Designing a minibinder for epsilon-antitoxin

The site on epsilon-antitoxin, from Lactobacillaceae, is a mostly helical surface where aromatic and aliphatic side chains lie among polar and charged ones. A binder has to cover the oily parts without stranding their neighbors away from water. All structures and binding outcomes here come from computation, not experiment.

Target sequence: MKLDYQQTYKKEILTEFASSIYAKVVNLVVDQELNIHDESHFLVKLMHQLGDAKLVIMDAHSLGELETIQAYWQAMNNFIDSLPTKSKVA

Starting binder, 72 residues: NRARRRARRLFRRIIRILFRIPRSAARNGRFTPANKEASNEASDLADELREIMEENGIGMDDLEADADDADD

Here is the predicted structure of the unmutated complex.
Amino acid sequence: MKLDYQQTYKKEILTEFASSIYAKVVNLVVDQELNIHDESHFLVKLMHQLGDAKLVIMDAHSLGELETIQAYWQAMNNFIDSLPTKSKVA
Amino acid sequence: NRARRRARRLFRRIIRILFRIPRSAARNGRFTPANKEASNEASDLADELREIMEENGIGMDDLEADADDADD
Repeated sequence: MKLDYQQTYKKEILTEFASSIYAKVVNLVVDQELNIHDESHFLVKLMHQLGDAKLVIMDAHSLGELETIQAYWQAMNNFIDSLPTKSKVA
Repeated sequence: NRARRRARRLFRRIIRILFRIPRSAARNGRFTPANKEASNEASDLADELREIMEENGIGMDDLEADADDADD
């Protein structure tokens, strides 16, 4: 019971976190005026992959799996935040 | 330039790791401890990439030179 409640709470937090990271990628795609149908560019590929990856959070079966998912989204956030904004991005 | 080459290698490695993790999880039917280790590696590499780019004034155009991001 306590574990089930904890899993639900963590899934909600991770979904919010993932949504914020997804929004960052979308903003980069828009700011660089990329064609969202041109999957040759890594930001467009990433945008599509992250959209799919958000849906996987609700399928997690354990706290350990949720911790792994959290590490994935944290790494994604660090990578997105590392990208330079000196080009055409305001 | 060594800094630009290092940054491009880090950039490509991080991308390869981050694209591989969801595919690995789908193949296994769940996220695994190996996925967590890979995520932590990607996070450390991202921190290093950020530092190199800031110290050397490296921009997105430099990262995309010779980029080959069709390896999924």

The starting binder lays helix 1 across the target's F42, Y72 and F79. A loop meets the target's T68 and I69, helix 2 runs from T68 to P84, and helix 3 reaches H41 and F42. Each round mutates the best design so far, called the parent sequence.

1. What do S39A and S43P do in helix 2? Result: The pair is predicted to weaken binding greatly. A39 still meets the target's A71, but P43 gives up serine's hydrogen bond to the target's N78. Proline also lacks the backbone NH that a helix needs, making it the likelier culprit. The parent sequence stays.

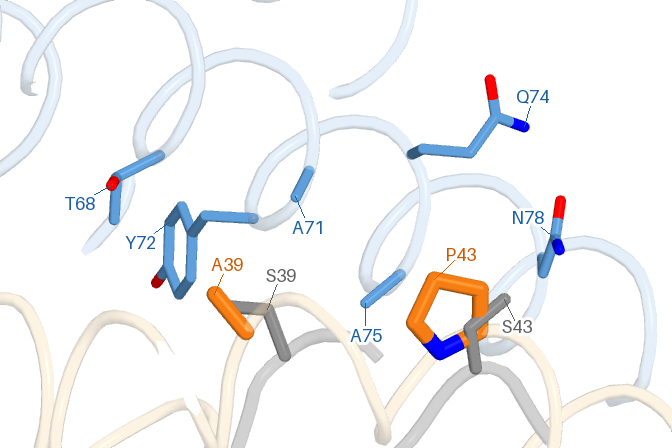
S39A and S43P near the target's A71, A75 and N78, with old side chains gray, new ones orange and target residues blue. In every panel, a dashed line is a polar contact in that particular model; a bond that most other predictions lack is treated as absent in the text.

2. How do F11L in helix 1 and F31M in the following loop fare? Result: They are predicted to be neutral and are not kept. L11 holds the target's F42 and F79 but loses L83. M31 holds the target's T68 and I69 but loses the backbone hydrogen bond to E65, which forms a salt bridge with binder R30 instead. Nonpolar substitutes appear tolerable for both rings.

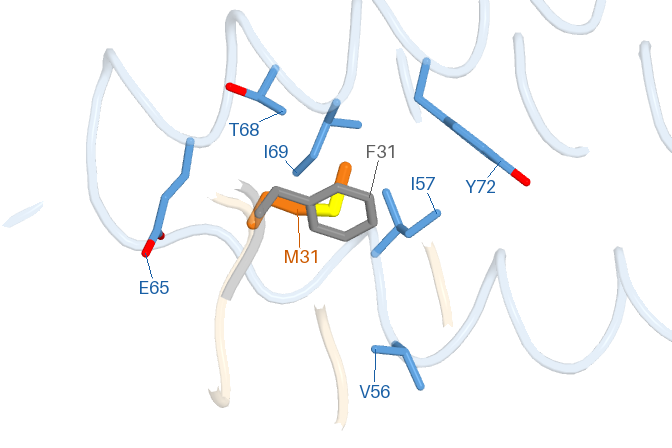
F31M beside the target's I57, E65, T68 and I69.

3. What follows from I14T in helix 1, K36L and D44R in helix 2, and G59Y in the next loop? Result: The set is expected to help and enters the parent sequence. Y59 lies against the target's P84, T85 and K86, where glycine only grazed P84. T14 and L36 keep their target partners, F79 and T68, while position 44 still has none. The tyrosine's added surface is a plausible cause, though it is not tested alone.

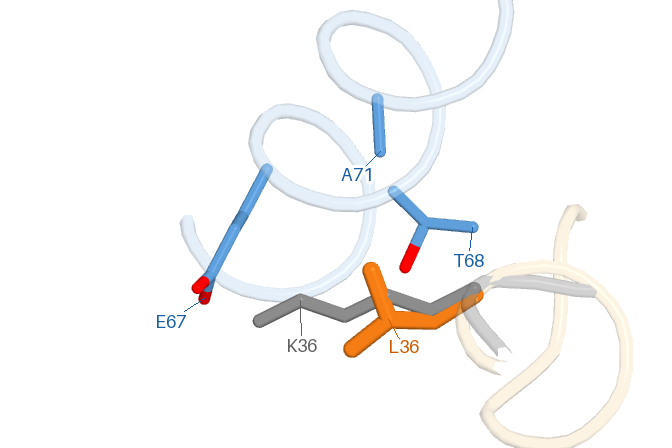
K36L with the target's E67, T68 and A71.

4. What about L18K in helix 1, T32Y in the first loop and L49W in helix 2? Result: The calculation strongly disfavors them, and no reliable complex emerges. In the parent sequence, L18 nestles among the target's Y72, A75, M76 and F79, a costly place to bury a charge. Tryptophan may also crowd L49's spot by the target's F79 and S82. All are dropped.

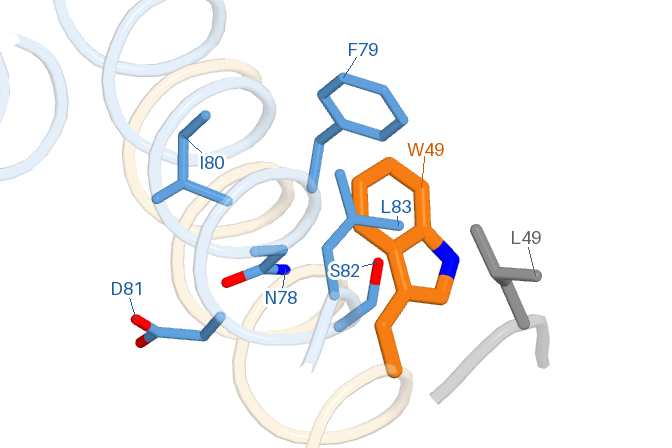
L49W overlaid on the parent pose, near the target's F79 and S82.

5. What happens with S39A in helix 2 and M60L in helix 3? Result: Predicted binding is about unchanged, so the parent sequence stands. A39 keeps serine's contact with the target's A71, further suggesting that proline was the trouble in round 1. L60 loses the target's Q32, L43 and L83 but retains F42, T85 and the backbone hydrogen bond to P84.

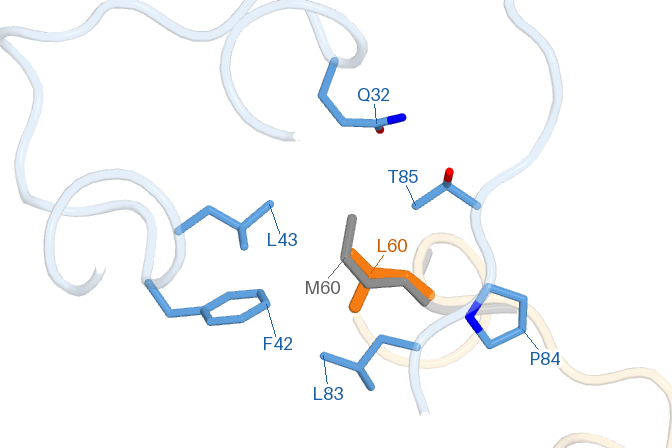
M60L among the target's F42, L43, L83 and T85.

6. How does helix 3 respond to D61E and D71M? Result: The pair is computed to be favorable and is carried forward. Longer than aspartate, E61 reaches hydrogen bonds with the target's Q32 and K86 backbone. M71 rests on the target's F42 and K45, where D71 had no lasting partner. Either gain could offset the lost hydrogen bond from binder S43 to the target's N78.

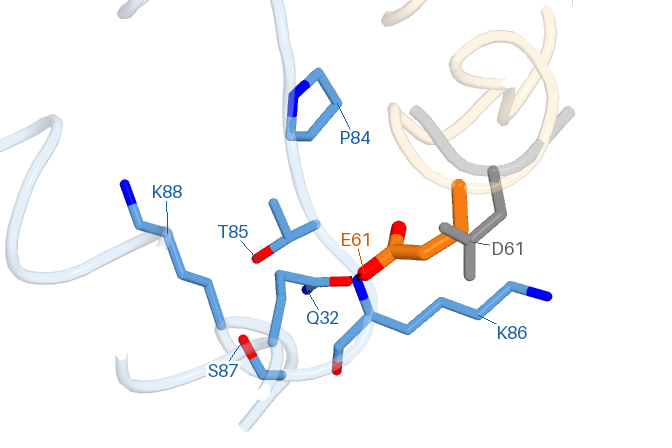
D61E near the target's Q32, T85 and K86.

7. What comes of L36I, S43T and L49F, all in helix 2? Result: They are expected to hurt badly and are discarded. On the target, I36 moves from T68 to E67, T43 only brushes A75, and F49 keeps F79 but loses S82. Isoleucine and threonine branch close to the backbone, which may unsettle how this helix sits.

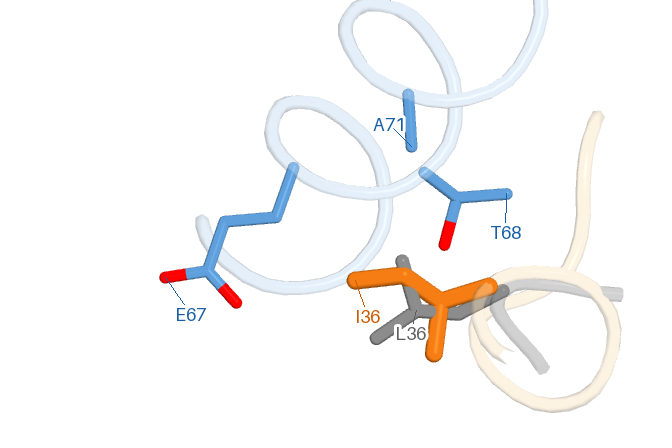
L36I beside the target's E67 and T68.

8. What do I15L, R50K and L63V, one in each helix, do? Result: These are predicted to strengthen binding and join the parent sequence. L15 adds the target's L46 to the F42 and F79 that isoleucine already touched. K50 meets the target's S82 as arginine did, and position 63 remains off the interface. Leucine's shape may fit the oily patch better, though the credit cannot be divided.

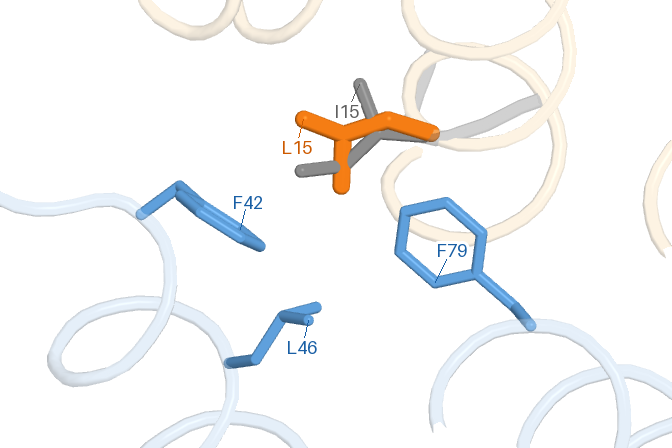
I15L against the target's F42, L46 and F79.

9. How do L15M and I21T in helix 1 combine with L36V and S39R in helix 2? Result: The combination is predicted to be highly deleterious and is rejected, with no dependable structure to inspect. In the parent sequence, I21 leans on the target's Y72, and S39 hydrogen-bonds to that tyrosine's backbone. Threonine offers less nonpolar surface, and arginine may be too large for serine's space.

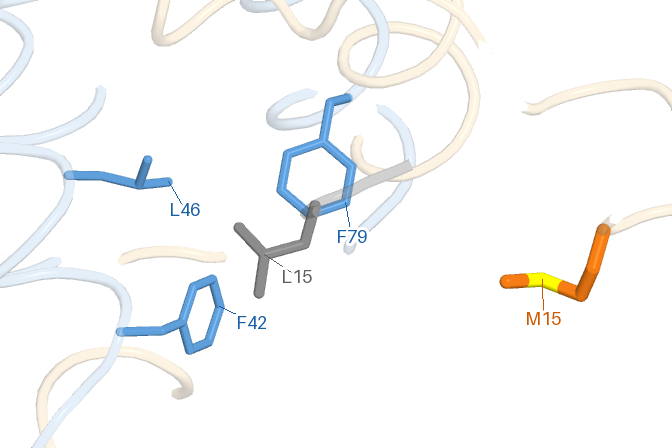
L15M overlaid on the parent pose, by the target's F42, L46 and F79.

10. What is the effect of R30K and F31A in the first loop? Result: The calculation disfavors them by a wide margin, and neither is kept. A31 loses the ring's hold on the target's E65, T68 and I69, and the binder shifts position. Since R30 only skimmed the target, the missing bulk at 31 is the more probable cause.

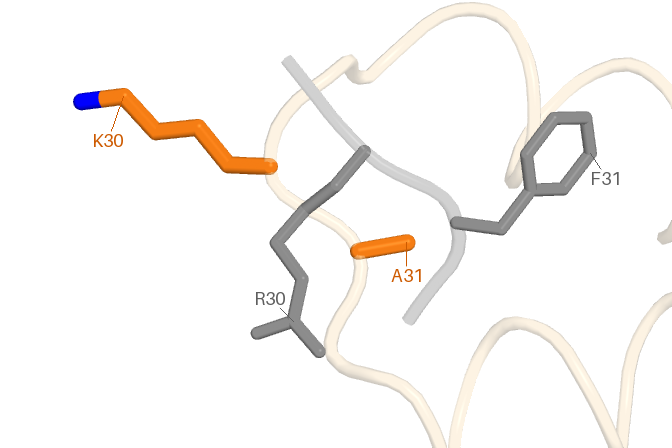
R30K and F31A, with the old binder overlaid on the new pose and no target residue near enough to draw.

11. What about L18E in helix 1, A42G in helix 2, and E61Q and D68E in helix 3? Result: A large loss of binding is predicted, with no credible pose, so the parent sequence stays. As in round 4, a charge replaces the leucine facing the target's M76 and F79, suggesting that either sign is unwelcome. Glycine could also loosen helix 2.

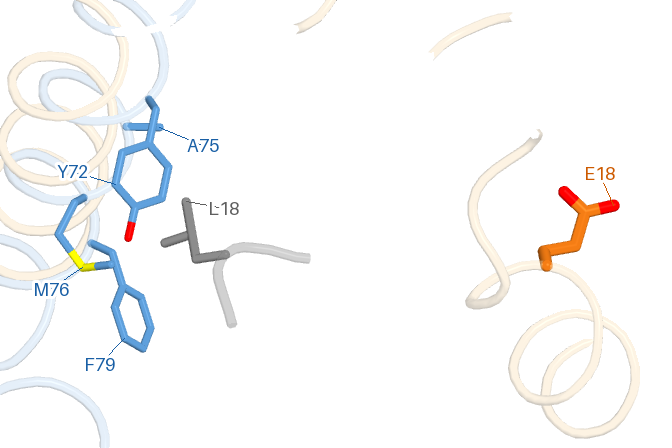
L18E overlaid on the parent pose, facing the target's Y72, A75, M76 and F79.

12. How does helix 2 take A46N, L49A and K50P? Result: The trio is computed to be very unfavorable and is set aside. N46 makes hydrogen bonds to the target's S82 and N78 backbone, but neither it nor A49 still covers the target's F79. P50 hardly reaches S82 and may distort the helix. The new polar bonds apparently do not repay these costs.

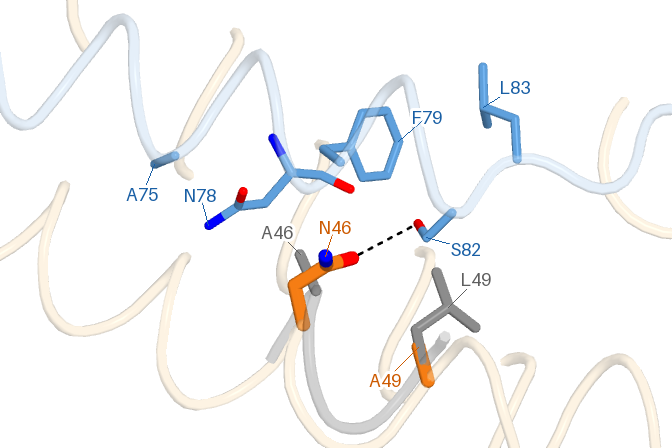
A46N and L49A near the target's N78, F79 and S82.

13. What do R30Y and F31H do in the first loop? Result: They are expected to hurt, though less than the round 10 pair, and are not adopted. H31 hydrogen-bonds to the target's T68 and G64 backbone but leaves I69, which Y30 now touches along with V56. Taken with methionine and alanine, this suggests that position 31 prefers nonpolar bulk.

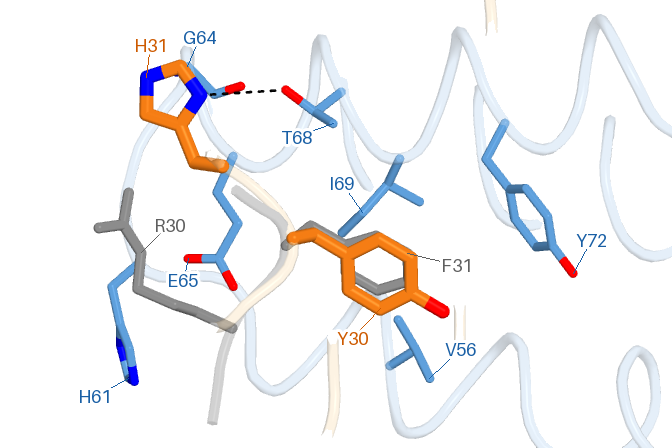
R30Y and F31H by the target's V56, G64, T68 and I69.

14. What follows from A42W in helix 2 and Y59E in the second loop? Result: The pair is predicted to weaken binding sharply and is dropped, leaving no trustworthy complex. Tryptophan may not fit where alanine just brushed the target's A75. Glutamate also removes the ring that covered the target's P84, T85 and K86.

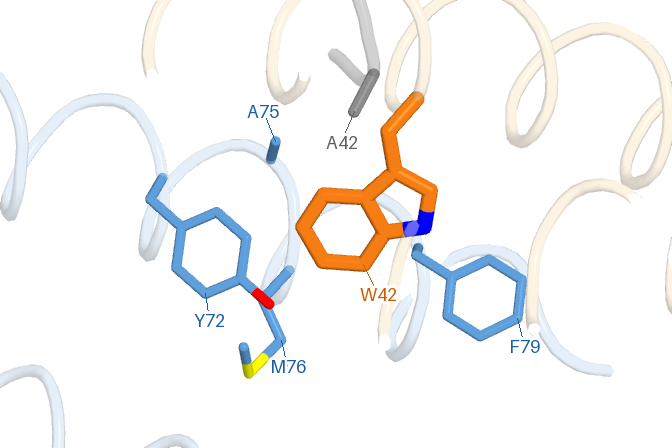
A42W near the target's Y72, A75, M76 and F79.

15. How do G29M in the first loop and E64D in helix 3 fare? Result: Both are discarded, as the pair is computed to be strongly unfavorable and yields no reliable pose. Aspartate may be too short for E64's hydrogen bond to the target's H41. G29 has no lasting target contact, but the loop may need its flexibility.

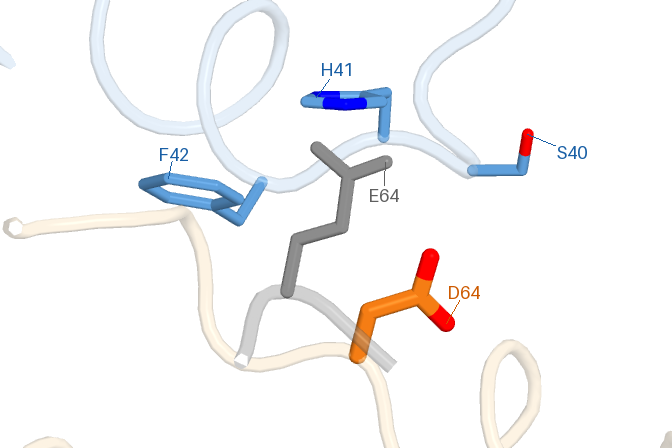
E64D overlaid on the parent pose, beside the target's H41 and F42.

16. What comes of L15E and F19Y in helix 1, L49D in helix 2 and Y59W in the second loop? Result: The set is expected to hurt severely and is rejected, with no convincing complex. Carboxylates replace two leucines that rest on the target's F79, and stripping water from those charges is probably costly. The aromatic swaps cannot be judged separately.

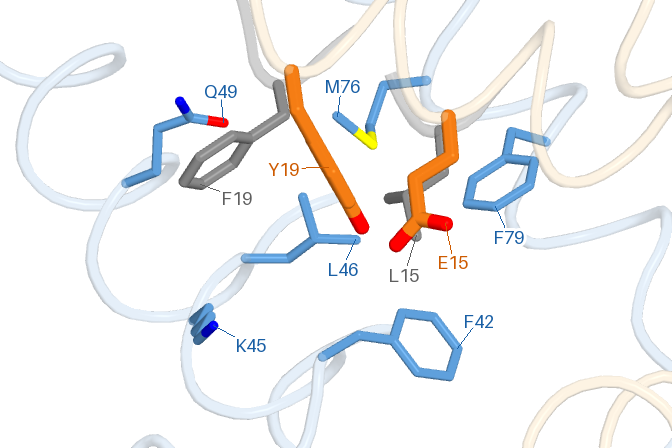
L15E and F19Y overlaid on the parent pose, near the target's F42, L46, Q49 and F79.

The best design is that of round 8, which carries I14T, I15L, K36L, D44R, R50K, G59Y, D61E, L63V and D71M. It is predicted to bind far better than the start, with a confidently modelled interface.

Final binder: NRARRRARRLFRRTLRILFRIPRSAARNGRFTPANLEASNEASRLADELKEIMEENGIYMEDVEADADDAMD

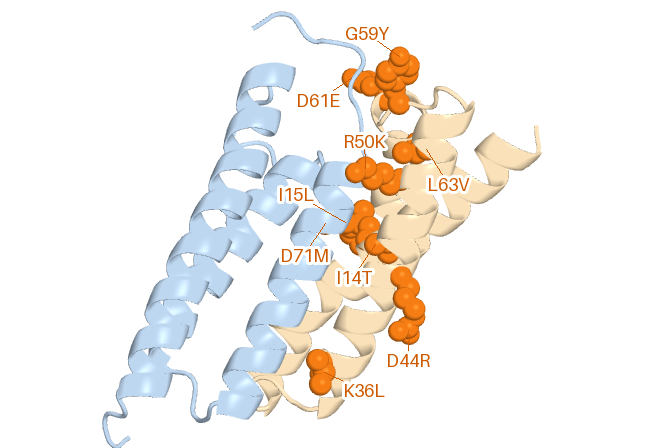
The final complex, with the target pale blue, the binder pale orange and side chains that differ from the start as orange spheres.

What does this target want? The predictions favor nonpolar cover over its F42, L46, Y72 and F79, supplied by leucines at binder positions 15, 18 and 49, with F11, I21 and M71 around them. They favor phenylalanine or methionine at binder 31 and leucine at 36, against the target's T68. Along the target's A71 to N78, small residues suit binder positions 39, 42, 43 and 46. The target's P84 to K86 loop takes tyrosine at binder 59, methionine or leucine at 60 and glutamate at 61, while binder E64 reaches the target's H41.

Since the mutations came in groups, these preferences are inferences. The predictions disfavor designs with charges at binder 15, 18 or 49, proline within helix 2, bulky residues at 39 or 42, branching near the backbone at 36, or a small or polar side chain at 31.